Q: The target is streptothricin hydrolase from Pseudomonadota, possibly just one domain: MSAALLIIDMQVGLFHGPEKPHDGERVLANIQHLIHQARQQHVPIYAVRHTGPAGSPIAAGSAFWQLLPELELKADADHLFDKSRPNAFHGTDVAPQLNAAQIDDLYLVGMKTQFCIDATCRAAADLGFKALLVADAHTCMDTPALPAQAIIEHHNATLGGTFVRLINSADVTF

The starting design is a 66-residue minibinder: GSDERFLAYVRAYRSHRAYLEKVARESGSKKSRKRAKRLLKQADEEFDAFERAYRRANGLSDDDDQ

Modelled complex:
Amino acid sequence: MSAALLIIDMQVGLFHGPEKPHDGERVLANIQHLIHQARQQHVPIYAVRHTGPAGSPIAAGSAFWQLLPELELKADADHLFDKSRPNAFHGTDVAPQLNAAQIDDLYLVGMKTQFCIDATCRAAADLGFKALLVADAHTCMDTPALPAQAIIEHHNATLGGTFVRLINSADVTF
Amino acid sequence: GSDERFLAYVRAYRSHRAYLEKVARESGSKKSRKRAKRLLKQADEEFDAFERAYRRANGLSDDDDQ
Repeated sequence: MSAALLIIDMQVGLFHGPEKPHDGERVLANIQHLIHQARQQHVPIYAVRHTGPAGSPIAAGSAFWQLLPELELKADADHLFDKSRPNAFHGTDVAPQLNAAQIDDLYLVGMKTQFCIDATCRAAADLGFKALLVADAHTCMDTPALPAQAIIEHHNATLGGTFVRLINSADVTF
Repeated sequence: GSDERFLAYVRAYRSHRAYLEKVARESGSKKSRKRAKRLLKQADEEFDAFERAYRRANGLSDDDDQ
């Protein structure tokens, strides 16, 4: 039984902007811990970048489209791919790649909780992966309707048990 | 309009650039600092090109920081 870590949209232009992600420093530290652990255990790391239209700050290849430098992800060692929809499986080769690598347990981290995390969790379950949402390793911003903390707690409660297994970053053993 | 798009880009650029500066200055990891410095240079080049294109489209002089 093989595990993989999937990092969703942890990009310069998405993570730190005029609006700050809720508890962003702790979430980033939790993701960094998981990356370190995955490397020690030879767990493959997949990272997706959300790609905006040409001329936008997150257009493919732009500085702000790039993954956060603190993640220290490597194109030659890690599985980097791009998406243009919230669901990381839509229009990408990641599902066949995960299947070819015989990945059963898929650990999900990143942002934003109510968009790409939500869509990807539900899709992973529908595709038959044993998806694990790392409950303290995803985040989002406040919205006019709800504070970010409420969104995060709601999604953990909604997705956990039905679509994914919840796990705290400190308990992950891949 | 084009002015709103330009100003939104400037605000995003300033915020994201400040983040990269902080990583370049304060990260304990040499690898992270080096990556942040590379992205800073790229962001500044992309911004300069964006600003020049905006000025030309609106009949304004170039702001060359050579």

Where do they meet?

A: Two binder helices cover the target's Val12 to Lys20 and Pro57 to Lys74 stretches, where nonpolar Val12, Phe64 and Pro69 lie alongside acidic Glu70 and Glu72. Every structure and binding effect here is computed, and no binder has been made or tested. Mutations are always in the binder, and each design is compared with the baseline, the best so far.

Q: With Ala12 to Ser, Val23 to Ala and Ser61 to Pro, is predicted binding stronger or weaker?

A: Weaker. In helix 1, the shorter Ala23 loses valine's contact with target Glu70, while binder Leu20 leaves target Pro69. Ser12 only grazes the target and loop position 61 stays clear, so lost packing may be responsible.

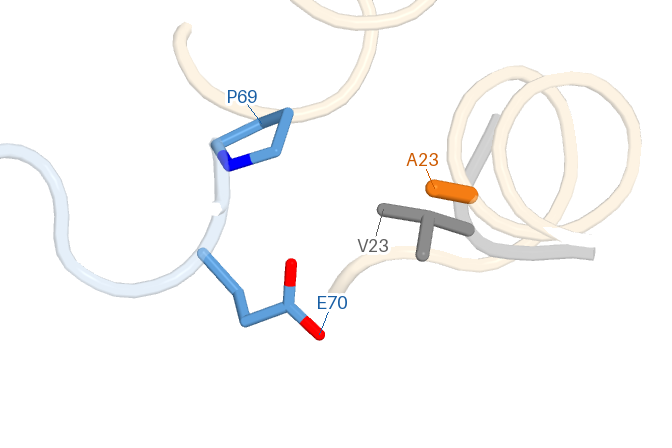
Val23 to Ala near target Pro69 and Glu70, with the old side chain gray, the new one orange and target residues blue. Dashes in these pictures mark polar contacts in a single prediction; the text counts only contacts that most of the models share.

Q: Does predicted binding survive Ser32 to Asn, Arg35 to His and Ala43 to Tyr?

A: No, it weakens sharply. In helix 2, Ser32 and Arg35 hold target Pro69 and Glu72, and Ala43 meets target Phe64. The variant has no reliable placement, leaving the cause open.

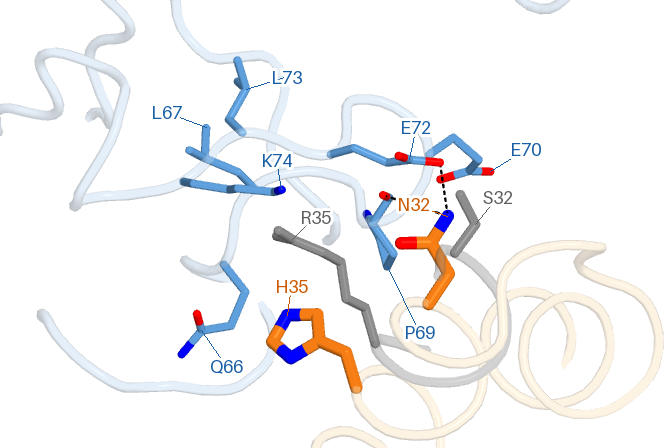
Ser32 to Asn and Arg35 to His near target Pro69, Glu72 and Leu73.

Q: Should I expect a boost from Arg5 to Ile, Ser29 to Asn and Glu46 to Tyr?

A: No, expect a decline. The binder sits differently: Ile5 reaches target Ala63, Asn29 loses serine's hydrogen bond to target Glu72, and Tyr46 meets target Lys20, giving up glutamate's bond to the target's Ala63 backbone.

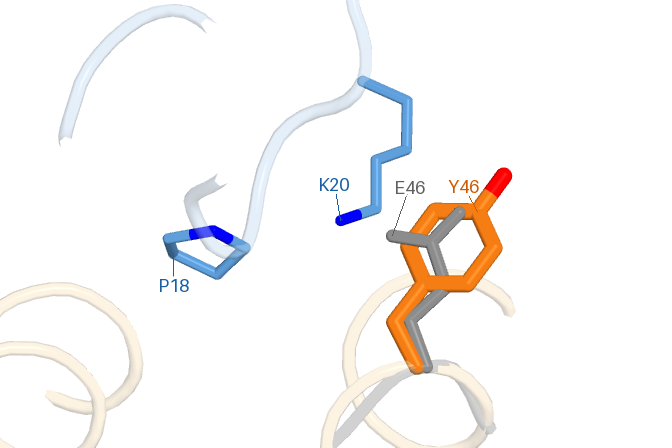
Glu46 to Tyr near target Pro18 and Lys20, with the old binder overlaid on the new pose.

Q: Would Lys31 to Glu, Ala36 to Val and Glu46 to Lys strengthen binding?

A: No, it is predicted to weaken greatly. Lys31 lies against target Glu72, near target Lys74, and Ala36 against target Pro69. Two charge reversals and added bulk could each matter, but no dependable pose emerges.

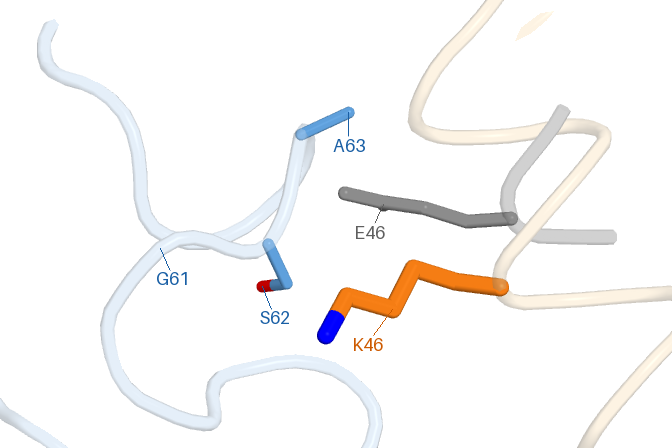
Glu46 to Lys near target Gly61, Ser62 and Ala63.

Q: With Tyr13 to Glu, Arg17 to Pro and Lys31 to Leu, is the modelled binding tighter?

A: No, far looser, and the placement is uncertain. Glutamate replaces a ring resting on target Phe64 with a charge, proline may disrupt helix 1, and leucine removes a positive charge beside target Glu72.

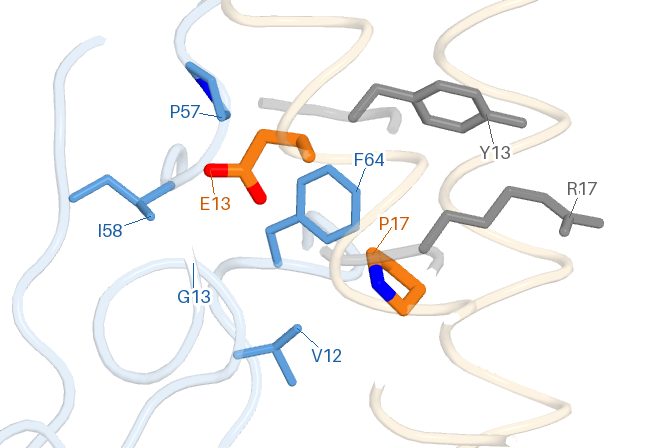
Tyr13 to Glu and Arg17 to Pro near target Pro57 and Phe64, with the variant overlaid on the earlier pose.

Q: Do Arg17 to Gln, Ser32 to Ile and Arg35 to Met make a stronger or weaker binder?

A: A weaker one, as predicted. Ile32 trades serine's hydrogen bonds for packing against target Pro69, Glu70 and Glu72. Met35 keeps target Pro69 but loses arginine's contacts with target Glu72 and the Leu73 backbone, while Gln17 remains peripheral. Their individual effects cannot be separated.

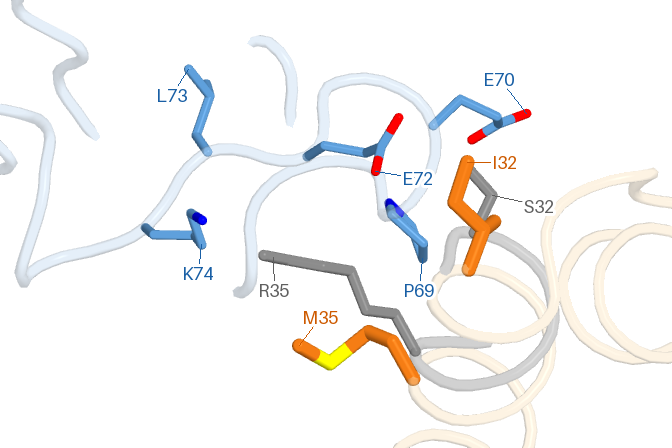
Ser32 to Ile and Arg35 to Met near target Pro69, Glu70 and Glu72.

Q: Does binding come through Phe50 to Tyr intact?

A: Yes, it is predicted to stay about the same, so the baseline stands. This helix 2 phenylalanine has no lasting target contact, and tyrosine only brushes target Gly55.

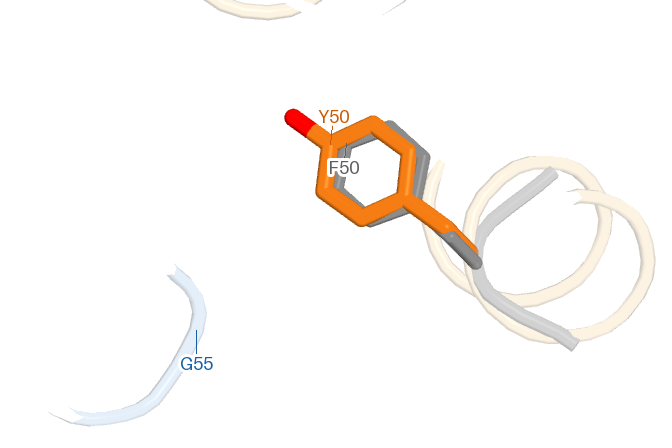
Phe50 to Tyr near target Gly55.

Q: Are Arg5 to Val, Ala12 to Asp and Tyr19 to Glu likely to boost binding?

A: No, expect a steep decline. Positions 5 and 12 are marginal, but Tyr19 in helix 1 lies against target His16, Leu68 and Glu70, hydrogen-bonding to the last. Glu19 keeps only target His16 and adds a salt bridge to target Lys20, probably a poor exchange. Binder Ser15 also loses target Gly17.

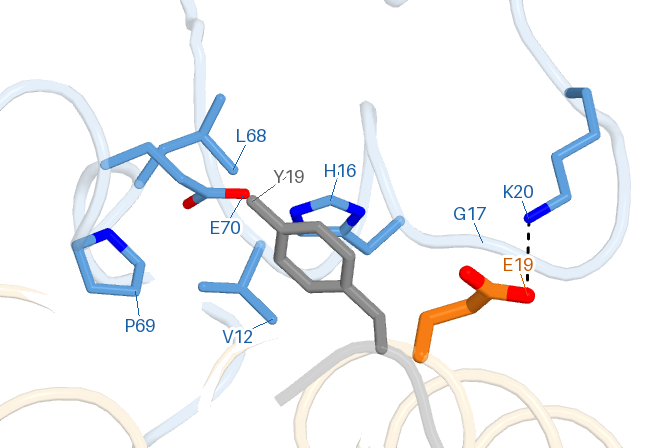
Tyr19 to Glu near target His16, Lys20, Leu68 and Glu70.

Q: If the binder carried Glu46 to Phe, would binding get stronger?

A: No, the prediction is much weaker, with no trustworthy pose. Glu46 in helix 2 touches target Ser62 and hydrogen-bonds to the target's Ala63 backbone. Phenylalanine's bulky side chain cannot form that bond, a plausible cause.

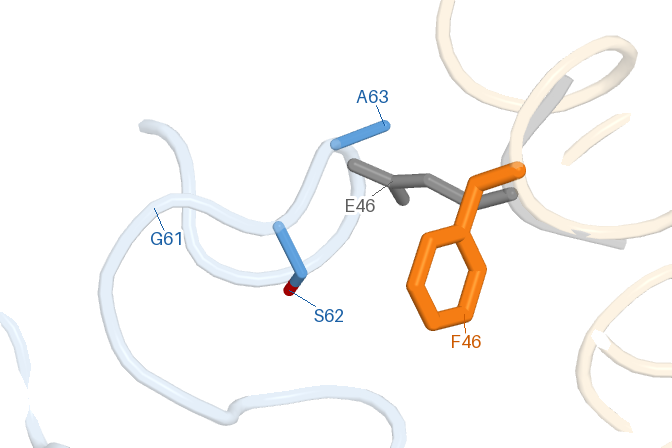
Glu46 to Phe near target Ser62 and Ala63, with the variant overlaid on the earlier pose.

Q: Does a design with Tyr19 to Phe, Leu20 to Trp and Ser32 to Tyr bind more tightly?

A: No, far less tightly in the prediction, and its position is unresolved. Phe19 lacks the hydroxyl for bonding to target Glu70, and large rings at 20 and 32 may crowd target Pro69.

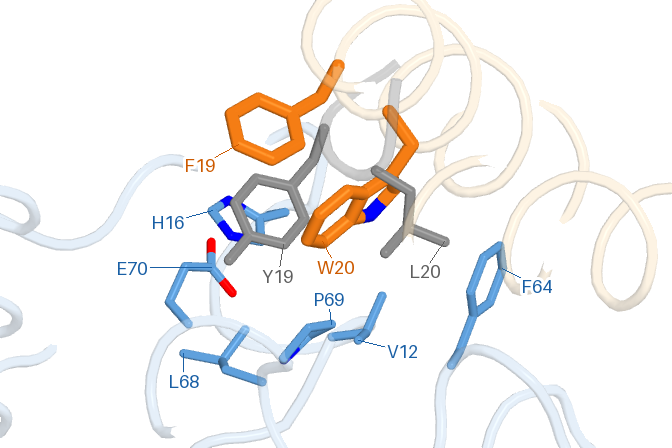
Tyr19 to Phe and Leu20 to Trp near target Val12, Pro69 and Glu70.

Q: Which describes Glu46 to Asp better, stronger or weaker?

A: Neither; predicted binding is equivalent, and the baseline keeps glutamate. Aspartate loses the packing on target Ser62 but retains the bond to the target's Ala63 backbone, suggesting that either acid serves.

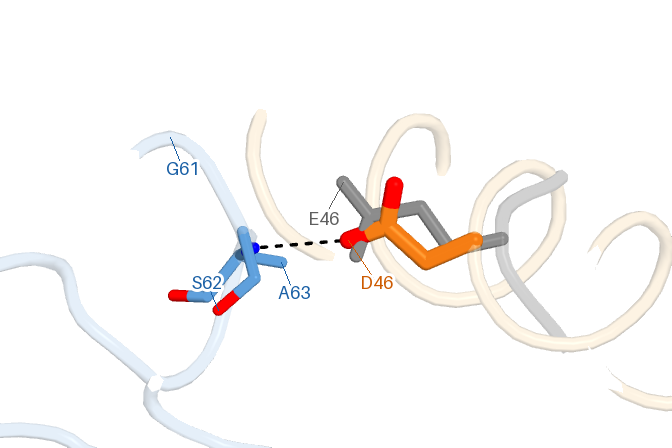
Glu46 to Asp near target Ser62 and Ala63.

Q: Does predicted binding survive His16 to Val?

A: Yes, and it improves greatly, making this the new baseline. In helix 1, histidine hydrogen-bonds to the backbone of target Val12, Gly13 and His16. Valine gives that up but still rests against target Val12 and Phe64. Meanwhile, binder Ser15 gains bonds to target Lys20 and the target's His16 backbone, and binder Ala12 settles on target Phe64. A compact nonpolar side chain probably seats the helix better and costs less to bury.

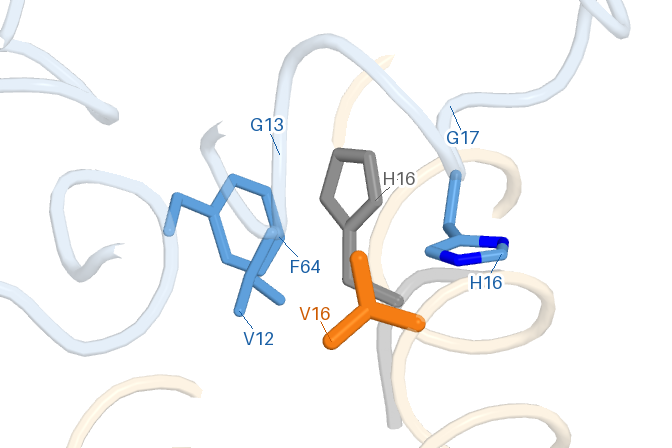
His16 to Val near target Val12, Gly13, His16 and Phe64.

Q: Should I expect Ala36 to Leu to boost binding?

A: No, expect a large decline. Both side chains touch target Pro69, but with leucine, binder Ser29 and Ser32 lose their bonds to target Glu72, and binder Arg35 leaves Pro69. Extra bulk may push this end of helix 2 away, consistent with the earlier Val36 design.

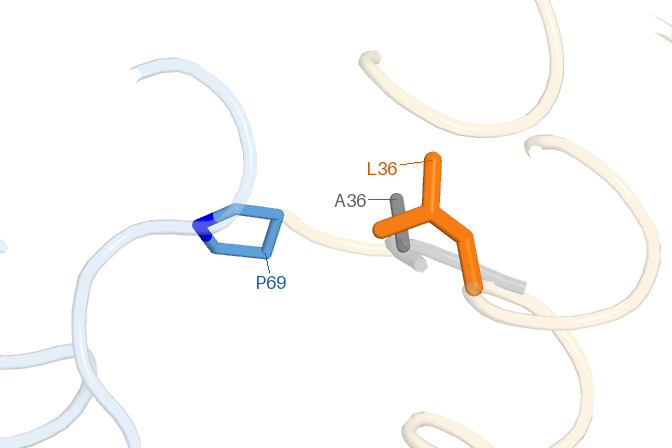
Ala36 to Leu beside target Pro69.

Q: Would Val16 to Ile make binding stronger?

A: No, predicted binding stays about the same, and valine remains. Isoleucine keeps target Val12 and Phe64 and also reaches target Gly13 and His16, apparently without benefit.

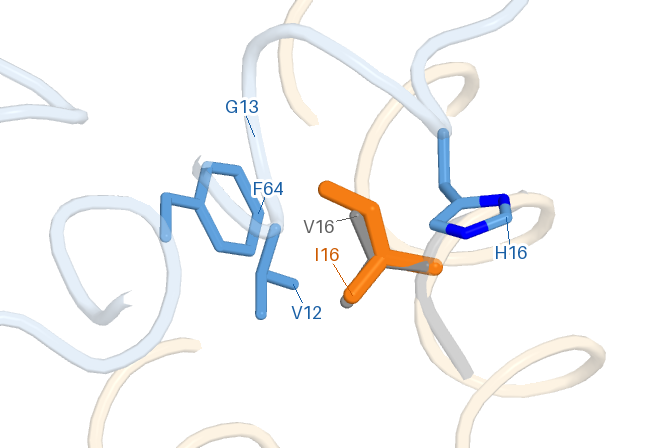
Val16 to Ile near target Val12, Gly13, His16 and Phe64.

Q: With Ser32 to Val, Ala43 to Leu and Glu46 to Asp, does the design bind more tightly than the baseline?

A: Yes, it is predicted to, and all three carry forward. Val32 swaps a hydrogen bond to target Glu72 for packing against target Pro69, Glu70 and Glu72. Leu43 covers target Ala63 and Phe64, where alanine only skims Ala63, and Asp46 preserves glutamate's contacts. Asp46 alone is neutral in the earlier design, so nonpolar packing may explain the gain. Neither Val32 nor Leu43 is isolated, though, and Ile32 makes similar contacts in a design predicted weaker.

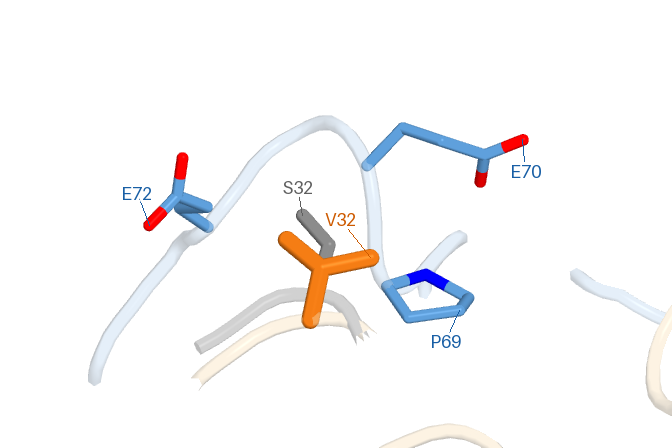
Ser32 to Val near target Pro69, Glu70 and Glu72.

Q: Does Asp63 to Gly give a stronger or weaker binder?

A: Neither; the prediction is essentially unchanged, so aspartate stays. This position in the binder's tail makes no persistent target contact with either residue.

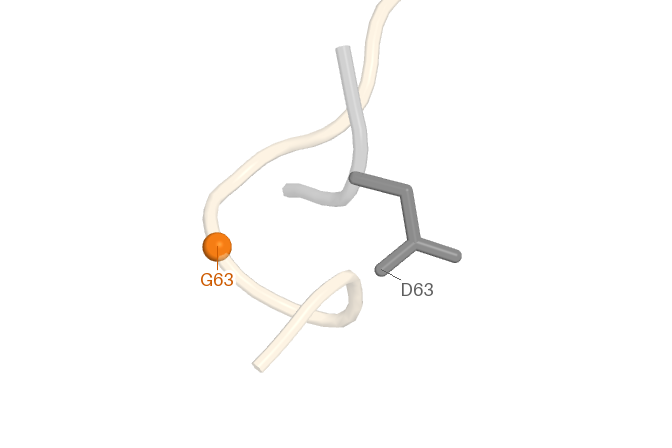
Asp63 to Gly, with the old binder overlaid on the new pose and no target residue close enough to draw.

Q: Which design is best overall?

A: The one carrying His16 to Val, Ser32 to Val, Ala43 to Leu and Glu46 to Asp. Its interface is confidently modelled, and it is predicted to bind far better than the start: GSDERFLAYVRAYRSVRAYLEKVARESGSKKVRKRAKRLLKQLDEDFDAFERAYRRANGLSDDDDQ

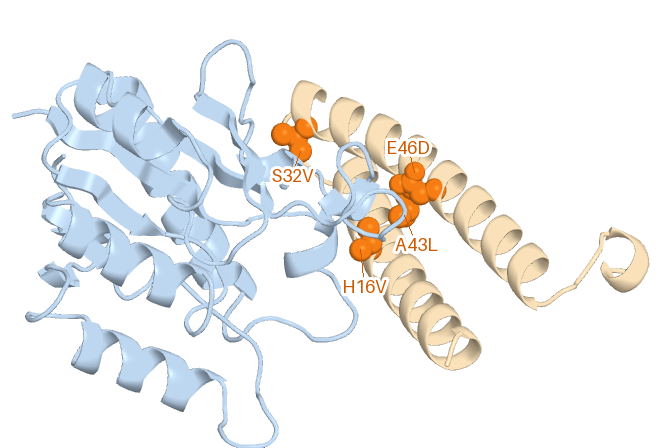
The final complex, with the target pale blue, the binder pale orange and the changed side chains as orange spheres.

Q: What does this target want from a binder?

A: The predictions favor valine or isoleucine at binder position 16, against target Val12 and Phe64, and an acid at 46, bonding to the target's Ala63 backbone. They also support keeping Ser15 beside target Gly17 and Lys20, and Tyr19 across target Leu68 to Glu70. Val32 by target Pro69 and Leu43 on target Ala63 and Phe64 are favored as part of a combination.

They argue most clearly against leucine at 36 and phenylalanine at 46. Designs that replace Tyr19 or Arg35, put proline in helix 1, or place large rings at 20, 32 or 43 also fare worse, though always with other mutations present.